The nanobody covered a patch of a PepSY domain-containing protein from Elstera, made up of one side of a helix and a neighbouring loop that led into a strand. The patch mixed hydrophobic side chains with polar and charged ones. All structures and binding effects described here came from prediction, and none from measurement.

Target sequence: MLRFASAALALTLIAGGASAATLCKPAATPVSEDSVREMLTGKGYKDLKFGKDDGCMEAKGHNAAGKRVEIYIDPANGQIVKVKGE

Starting nanobody: QVQLVESGGGLVQAGGSLRLACIASGRTFIINAMAWFRQAPGKEREFVAAITTYNDRTYYGESVKGRFTISRDNAKNTVYLQMNRLKPEDTAVYFCAALVGLVRDYRNEKNYDFWGQGTQVTVSS

Computed backbone of the complex, before any changes:
Amino acid sequence: MLRFASAALALTLIAGGASAATLCKPAATPVSEDSVREMLTGKGYKDLKFGKDDGCMEAKGHNAAGKRVEIYIDPANGQIVKVKGE
Amino acid sequence: QVQLVESGGGLVQAGGSLRLACIASGRTFIINAMAWFRQAPGKEREFVAAITTYNDRTYYGESVKGRFTISRDNAKNTVYLQMNRLKPEDTAVYFCAALVGLVRDYRNEKNYDFWGQGTQVTVSS
């Protein structure tokens, strides 16, 4: 009496790429650059140039003391989430 | 997070004045506006006043315009409400609120991200 037990080895290949989380999530309807400029200018920032980085709206310029800064703004709500250079 | 602590409430006679203060503490968020709301017993929460931190623009509820003044001290992360010519109808719990984003409507309570516990103001006849 021989019982053949076929052990089917199921190899589940998980093609895993680690997704790097961005600082901000893209917004379908982002806050306007003009409204963010008004807010940042009122806080004393100057020489502002806008771009995108890490999913955020990014403003490069100078603070009131004249130091170079990079300001990261959540495009969904206009919140300042990070300031580099201060 | 942001913590908001109100002070300056109490009992005052009609025609009197009170000054409320709200101190913001916490290091995670940059505040763009602070506001006062109030709630009388059995009533919905009502907008009182707001001030933006970046251009000091002020907004007032119609029932308090001309009698109340909102102001702030940026160095102390403090907002004030000077309440003059108080009426019994001003009796309520007054709440401080803070906004960390950008909005079009500073009167809408749903736009505010952080809230204090409130301070009681009672105006007797």
């Amino acid at each position: 009496m021989l019982r053949f037990a076929s052990a089917a080895l199921a190899l589940t290949l998980i093609a895993g790429g680690a997704s790097a989380a961005t600082l901000c999530k893209p917004a379908a309807t982002p806050v306007s650059e003009d409204s963010v400029r008004e807010m940042l200018t009122g806080k004393g920032y100057k020489d502002l140039k806008f771009g995108k980085d890490d999913g955020c709206m990014e403003a490069k310029g100078h603070n009131a003391a004249g130091k170079r800064v990079e300001i990261y703004i959540d495009p969904a709500n206009g919140q300042i989430v990070k300031v580099k250079g201060e | 997070q942001v913590q908001l602590v109100e002070s300056g409430g109490g009992l005052v006679q009609a025609g009197g004045s009170l000054r409320l203060a709200c101190i913001a503490s916490g290091r995670t968020f940059i505040i763009n506006a602070m506001a006062w709301f109030r709630q009388a017993p059995g009533k919905e929460r009502e907008f009182v006043a707001a001030i933006t931190t970046y251009n000091d623009r002020t907004y007032y509820g119609e029932s308090v315009k001309g009698r109340f003044t909102i102001s702030r001290d940026n160095a102390k992360n403090t907002v004030y409400l000077q309440m003059n010519r108080l009426k019994p109808e001003d009796t309520a719990v007054y709440f401080c609120a803070a906004l960390v984003g950008l909005v079009r409507d500073y009167r809408n309570e749903k736009n505010y991200d952080f809230w204090g516990q409130g301070t009681q103001v009672t105006v007797s006849s």

Numbering runs sequentially along each chain, not by an antibody scheme. At the start, the binder's CDR1 met target Lys43, Gln79 and Ile80. CDR2 lay along the helix, where binder Arg57 formed a salt bridge with target Glu38, and CDR3 bridged the helix and the loop. Every substitution below was in the binder, and each round was compared with the reference, meaning the best design up to that point.

## Round 1: Asn55 and Leu102

The first variant combined Asn55→Glu and Leu102→Ile. Asn55 had grazed target Glu38. Leu102 had nestled among target Ser35, Val36, Met39 and Gly78, with a main-chain hydrogen bond to Asn77. The pair was predicted to weaken binding greatly, and no reliable complex emerged. Glutamate may have been repelled by Glu38, or isoleucine, which branches nearer the backbone, may have fitted the hollow poorly.

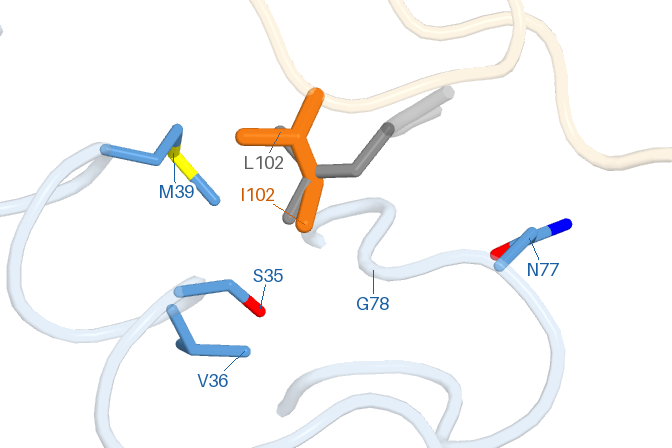
Leu102→Ile, with the old side chain gray, the new one orange, and target Ser35, Val36, Met39, Asn77 and Gly78 blue. The close-ups each come from a single predicted structure, whose polar contacts are dashed; the text goes by what most predictions agree on, which may be fewer bonds.

## Round 2: Asn32 and Tyr54

Asn32→Pro replaced a hydrogen-bond partner of target Lys43, while Tyr54→Ser replaced a ring resting on target Met39 and Gly42. This variant ranked far lower and could not be placed with confidence. Proline's side chain cannot hydrogen bond, and serine covers little of a helix surface, so either might have been responsible.

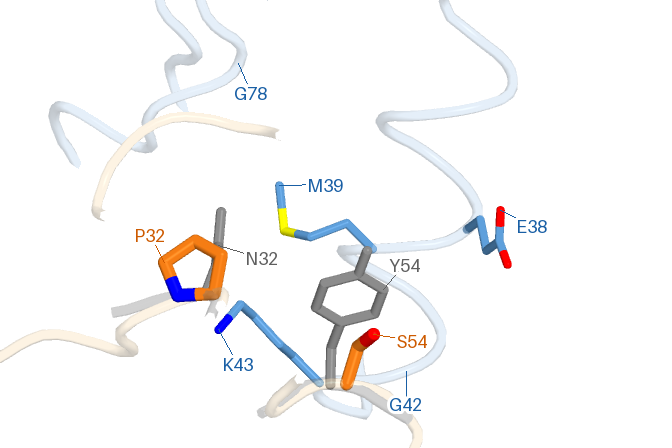
Tyr54→Ser and Asn32→Pro, overlaid on the earlier pose near target Glu38, Met39, Gly42 and Lys43.

## Round 3: Tyr54 and Val100

Tyr54→Leu changed the same ring over Met39 and Gly42, and Val100→His changed a residue leaning on target Gln79. Predicted binding fell sharply, with no dependable binding geometry. Glycine leaves a flat spot on a helix, which a ring plausibly covered better than leucine, although the histidine could also have been at fault.

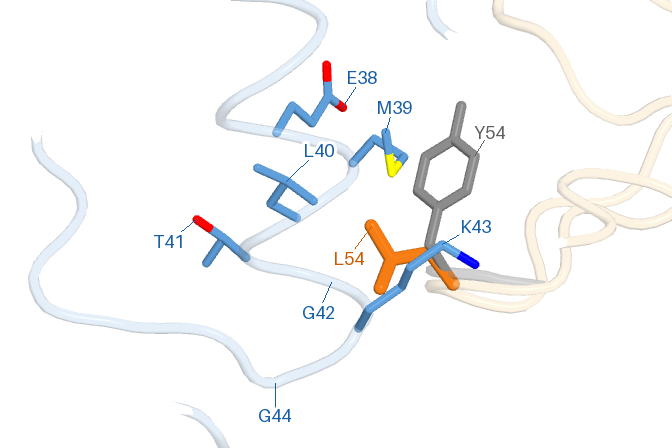
Tyr54→Leu, overlaid on the earlier pose beside the target stretch from Glu38 to Gly44.

## Round 4: Ile31 and Tyr54

Ile31→Val came with Tyr54→Ser. Ile31 had made a backbone hydrogen bond to target Lys43, and Tyr54 had covered Met39 and Gly42. The design ranked far below the reference, its docking uncertain. Because valine could in principle make the same backbone bond, the missing ring was the likelier cause.

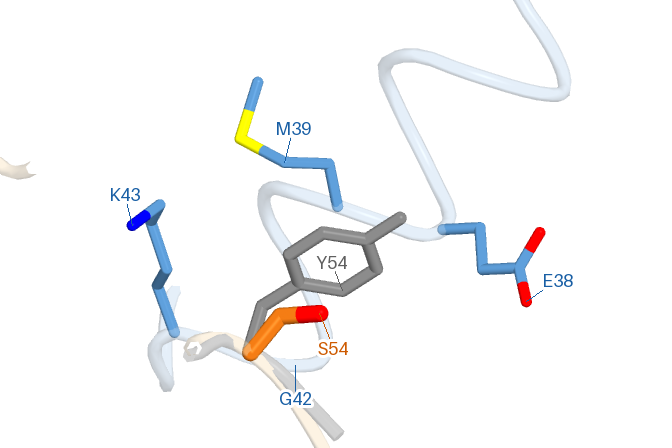
Tyr54→Ser, overlaid on the earlier pose with target Glu38, Met39, Gly42 and Lys43.

## Round 5: Met34 and Val100

Met34→Val altered a CDR1 residue with no consistent target contact, and Val100→Leu lengthened the side chain against target Gln79. Together they were predicted to strengthen binding, and both were carried into the new reference.

Leu100 still lay against Gln79, and Val34 made no lasting contact. Binder Phe29 lost its packing with Gln79, and the Arg57 salt bridge disappeared, so neither appeared essential. The contacts did not explain the gain. Position 34 usually points into the nanobody core, so an effect on CDR1 shape was possible.

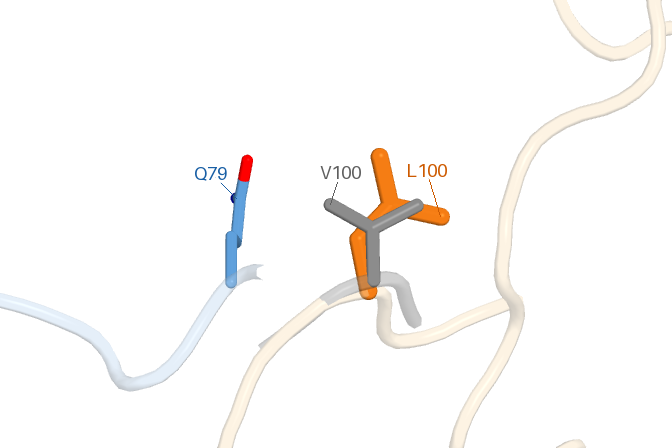
Val100→Leu beside target Gln79.

## Round 6: Asn32 and Thr53

This round paired Asn32→Gly with Thr53→Val. Asn32 had hydrogen bonded to target Lys43, which Thr53 only brushed. A much lower ranking followed, without a trustworthy complex. Both substitutions removed polar groups near the lysine, perhaps leaving it short of partners, and glycine may also have loosened CDR1.

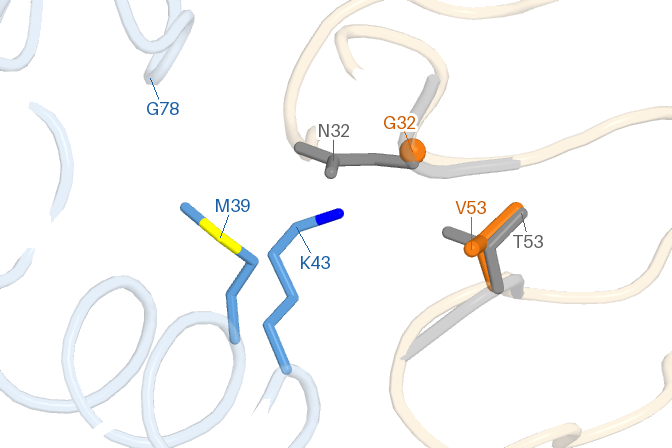
Asn32→Gly and Thr53→Val, overlaid on the earlier pose near target Met39, Lys43 and Gly78.

## Round 7: Leu100 and Leu102

Leu100→Tyr and Leu102→Tyr replaced the leucines against target Gln79 and in the hollow between helix and loop, respectively. The double substitution was predicted to weaken binding severely, and the nanobody's position became unclear. Crowding seemed likely, but this round could not say which ring caused it.

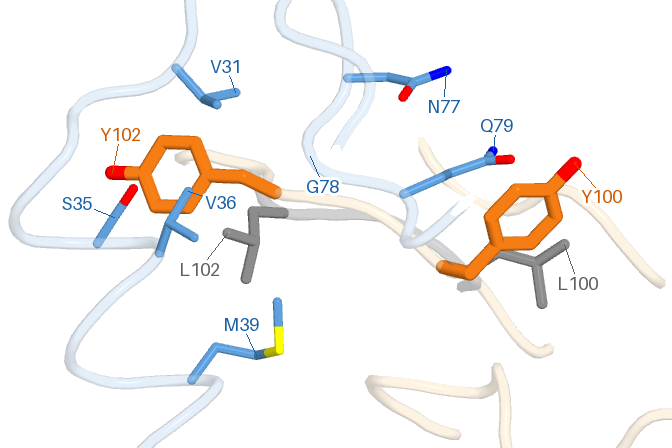
Leu102→Tyr and Leu100→Tyr, overlaid on the earlier pose with target Ser35, Val36, Met39 and Asn77 to Gln79.

## Round 8: Leu102

Leu102→Tyr was then made alone, at the residue touching target Ser35, Val36, Met39, Asn77 and Gly78. It ranked far lower and gave no convincing complex. This substitution was therefore sufficient for a large predicted loss, presumably through the ring's bulk or the burial of its hydroxyl.

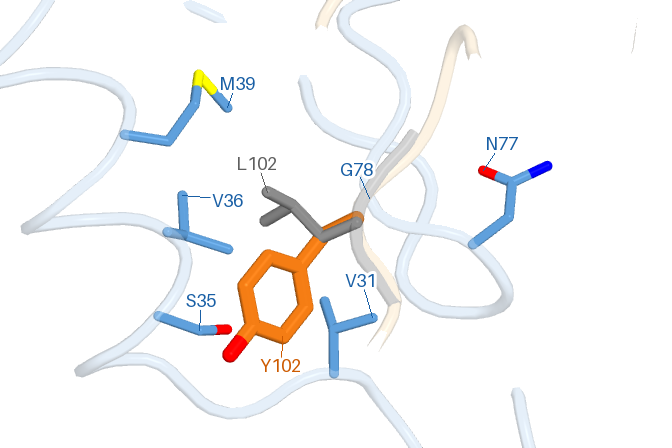
Leu102→Tyr, overlaid on the earlier pose among target Val31, Ser35, Val36, Met39, Asn77 and Gly78.

## Round 9: Leu102

Leu102→Phe put a ring without a hydroxyl in place of the leucine that had filled the same hollow. Binding was predicted to be much weaker, and the placement was again unreliable. The hydroxyl thus could not be the whole explanation for round 8. The site seemed to select for size and shape as well as hydrophobicity.

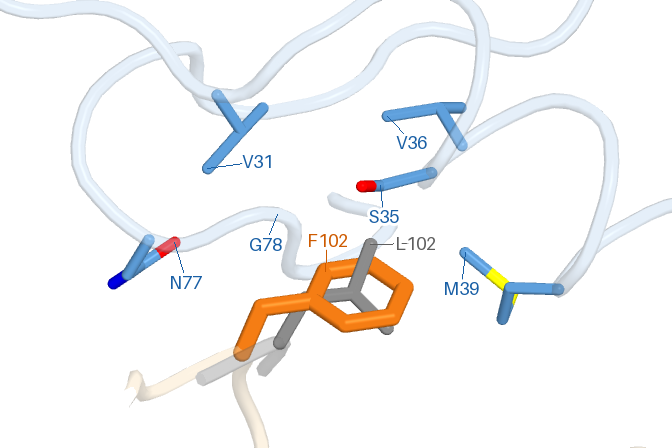
Leu102→Phe among target Val31, Ser35, Val36, Met39, Asn77 and Gly78.

## Round 10: Gly101 and Leu102

Gly101→His accompanied Leu102→Trp. Gly101 had skimmed target Asn77, Gly78 and Gln79, next to Leu102 in its hollow. The variant dropped far down the ranking, with no well-defined interface. Tryptophan probably shared the smaller rings' difficulty, and a side chain at 101 may have crowded the target loop.

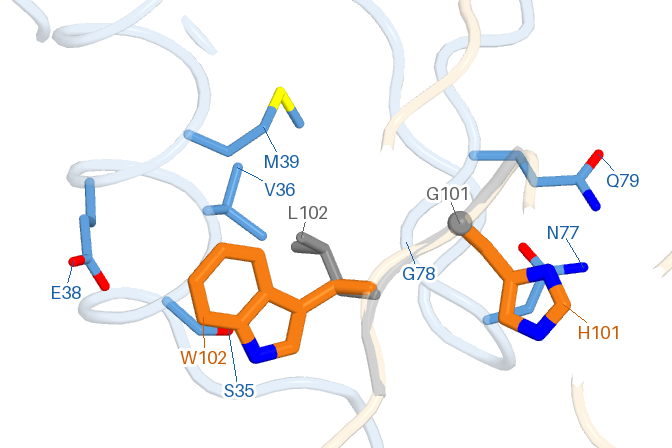
Leu102→Trp and Gly101→His, overlaid on the earlier pose near target Ser35, Val36, Met39 and Asn77 to Gln79.

## Round 11: Asp113

Asp113→Asn neutralized a CDR3 residue that had only marginal contact with target Gln79. This single substitution was predicted to strengthen binding greatly, and it joined the reference.

Asn113 remained just as peripheral, but binder Phe29 gained a backbone hydrogen bond to target Lys43 and packing against Val83. Since aspartate and asparagine are nearly the same size, loss of the negative charge was the likely trigger, perhaps by letting the binder's loops settle differently.

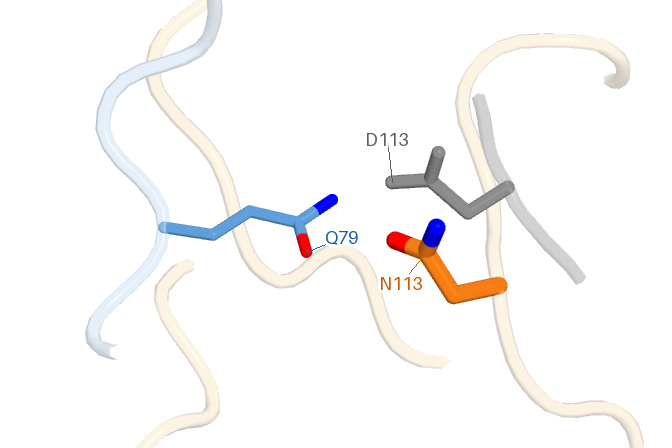
Asp113→Asn near target Gln79.

## Round 12: Asn113

Asn113→Arg put a positive charge where asparagine had lightly touched target Gln79. Predicted binding was essentially unchanged, so Asn113 stayed. Arginine also only grazed Gln79. The position seemed to benefit from losing the aspartate more than from any particular replacement.

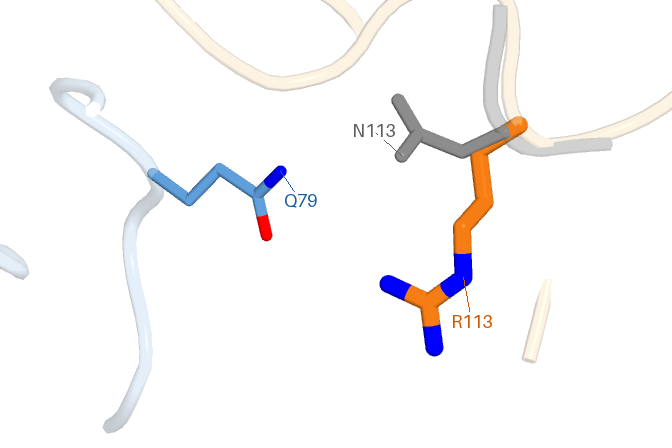
Asn113→Arg near target Gln79.

## Round 13: Tyr54 and Leu100

Tyr54→Arg was combined with Leu100→Ile. Tyr54 by now rested on target Glu38 as well as Met39 and Gly42, and Leu100 on Gln79. The combination ranked far lower, leaving the binding mode unresolved. Arginine might have paired with Glu38, but it was probably a poor stand-in for a flat ring. The isoleucine's share was unknown.

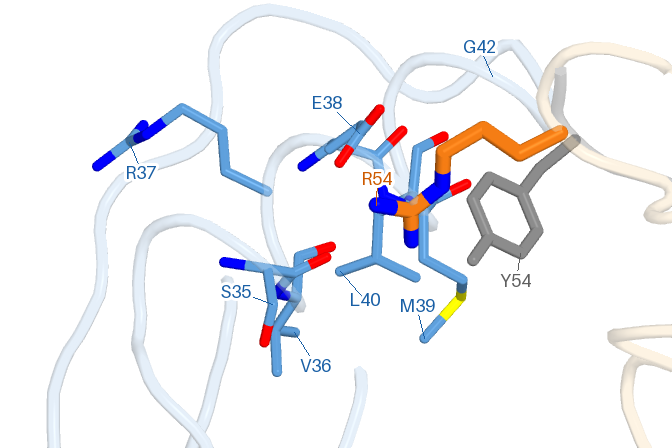
Tyr54→Arg, overlaid on the earlier pose near target Glu38, Met39 and Gly42.

## Round 14: Ile30 and Thr52

Ile30→Leu changed a residue lying against target Ile80, and Thr52→Val changed one with no persistent target contact. The pair ranked higher and became part of the reference.

Leu30 kept the Ile80 contact, Val52 stayed out of the interface, and binder Phe29 let go of target Val83. Leucine may have fitted Ile80 better, or valine may have steadied CDR2, but the contacts did not settle the question.

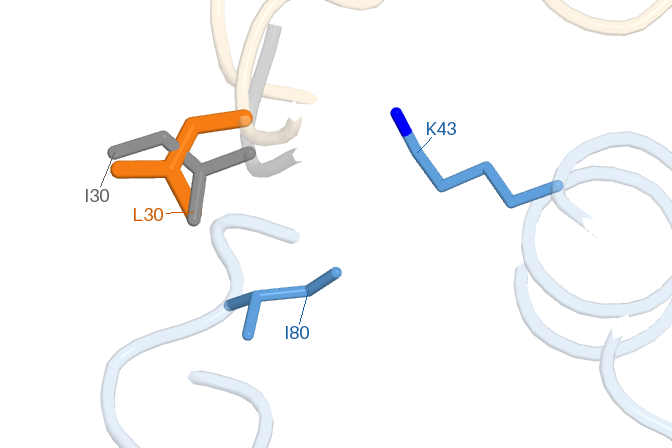
Ile30→Leu with target Lys43 and Ile80.

## Round 15: Leu100

Leu100→Val restored the starting residue where leucine had lain against target Gln79. The ranking hardly moved, and the reference kept Leu100. Valine made the same contact, so either side chain seemed adequate. This hinted that Met34→Val had mattered more in round 5, although the rest of the design had since changed.

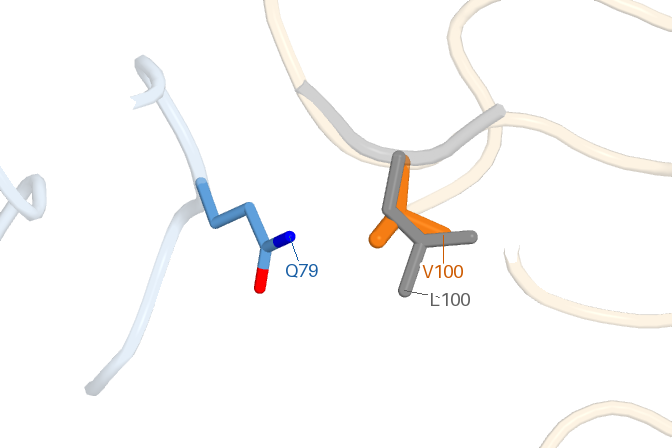
Leu100→Val beside target Gln79.

## Round 16: Ile31 and Asn55

Ile31→Pro and Asn55→Ile were made together. Ile31 had bonded through its backbone to target Lys43, and Asn55 by this stage hydrogen bonded to target Glu38. The substitutions were predicted to weaken binding.

Pro31 barely reached Lys43, and Ile55 lay against Glu38 without a hydrogen bond. Binder Phe29 also lost its bond to Lys43, and Leu30 left Ile80. Proline may have distorted CDR1, while isoleucine offered the carboxylate no polar partner.

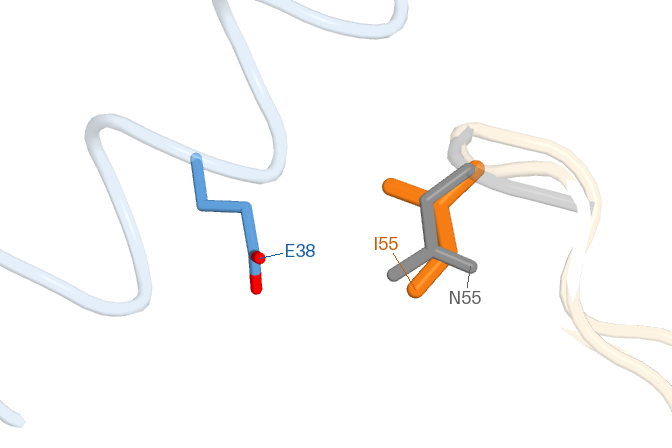
Asn55→Ile beside target Glu38.

## Round 17: Leu30 and Ile31

Leu30→Pro and Ile31→Asn replaced the residue against target Ile80 and its neighbour, whose backbone bonded to Lys43. This design ranked below the reference.

The backbone of Pro30 now bonded to Lys43, but the Ile80 contact was gone and Asn31 only brushed the lysine. Binder Phe29 traded its Lys43 bond for packing against target Lys82 and Val83. CDR1 had apparently shifted, and its new contacts did not seem to repay those it lost.

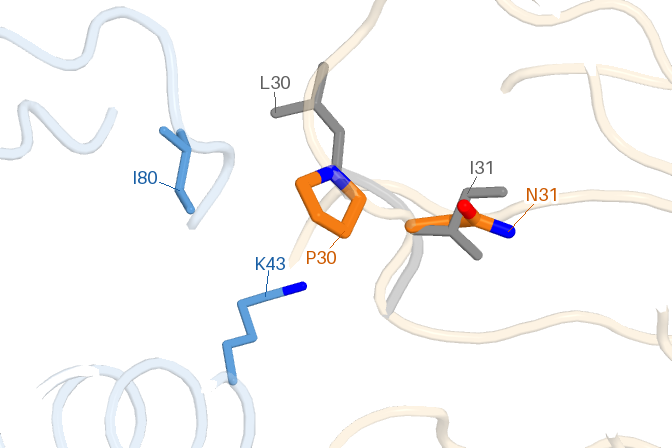
Leu30→Pro and Ile31→Asn with target Lys43 and Ile80.

## Round 18: Leu30 and Leu102

Leu30→Val and Leu102→Ser shortened the side chains against target Ile80 and in the hollow beside Met39. A large loss of binding was predicted.

Ser102 kept leucine's neighbours and the main-chain bond to Asn77, and it hydrogen bonded to target Ser35. Val30 lost Ile80 and merely grazed Lys43. The bonds from binder Phe29 and Ile31 to Lys43 vanished, as did that from Asn55 to Glu38. Serine probably underfilled the hollow that rings had overfilled, though the valine may have contributed too.

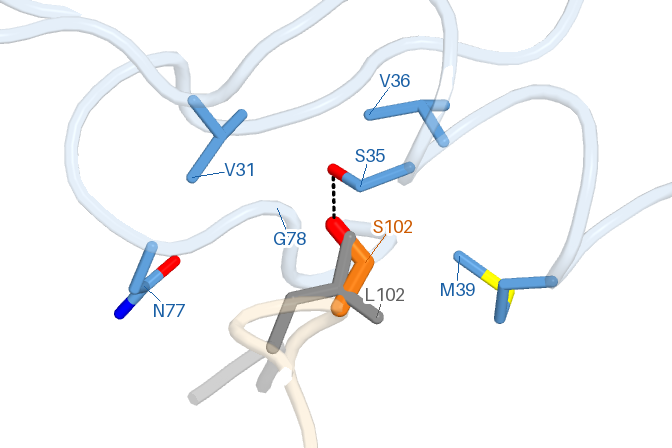
Leu102→Ser among target Val31, Ser35, Val36, Met39, Asn77 and Gly78.

## Round 19: Asn32 and Leu100

Asn32→Tyr and Leu100→Tyr replaced residues that had hydrogen bonded to target Lys43 and leaned on Gln79, respectively. The variant ranked far lower.

Tyr32 spread across target Met39, Lys43, Gly78 and Gln79 and hydrogen bonded to the backbone of Gly78 and Ile80, but no longer to Lys43. Tyr100 stayed on Gln79, and Leu102 picked up target Val31, while Leu30 lost Ile80. The rings may have displaced CDR1, and the broader contact brought no predicted benefit.

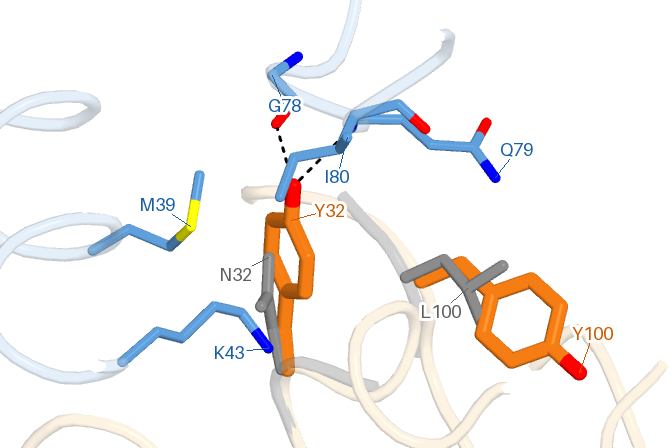
Asn32→Tyr and Leu100→Tyr with target Met39, Lys43, Gly78, Gln79 and Ile80.

## What the predictions favored

The best design came from round 14 and carried Ile30→Leu, Met34→Val, Thr52→Val, Val100→Leu and Asp113→Asn. It ranked far above the start, with a confidently predicted interface.

Final nanobody: QVQLVESGGGLVQAGGSLRLACIASGRTFLINAVAWFRQAPGKEREFVAAIVTYNDRTYYGESVKGRFTISRDNAKNTVYLQMNRLKPEDTAVYFCAALLGLVRDYRNEKNYNFWGQGTQVTVSS

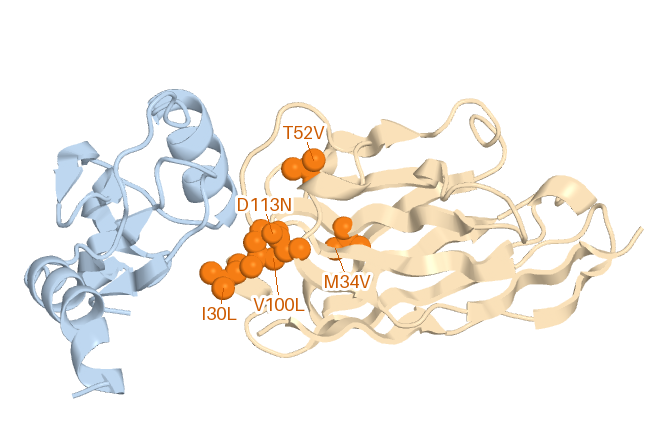
The final complex, with the target pale blue, the binder pale orange and the side chains that differ from the start as orange spheres.

The predictions favored leucine at binder position 102, seated among target Ser35, Val36, Met39 and Gly78, with its backbone bonded to Asn77. They also favored Tyr54 over target Glu38, Met39 and Gly42, and a CDR1 that held target Lys43 through Asn32 and the backbone of residues 29 and 31. Around these sat Leu30 against target Ile80, Asn55 bonded to Glu38, and leucine or valine at 100 against Gln79. Asparagine or arginine was preferable to aspartate at 113. The valines at 34 and 52 arrived with gains but were never tested alone.

The clearest thing to avoid was an aromatic ring at 102. Replacing Tyr54 or Asn32, putting proline in CDR1, or using serine or isoleucine at 102 also always ranked lower, though only ever alongside another substitution. Overall, the predictions favored keeping the central contacts intact and making conservative changes around them.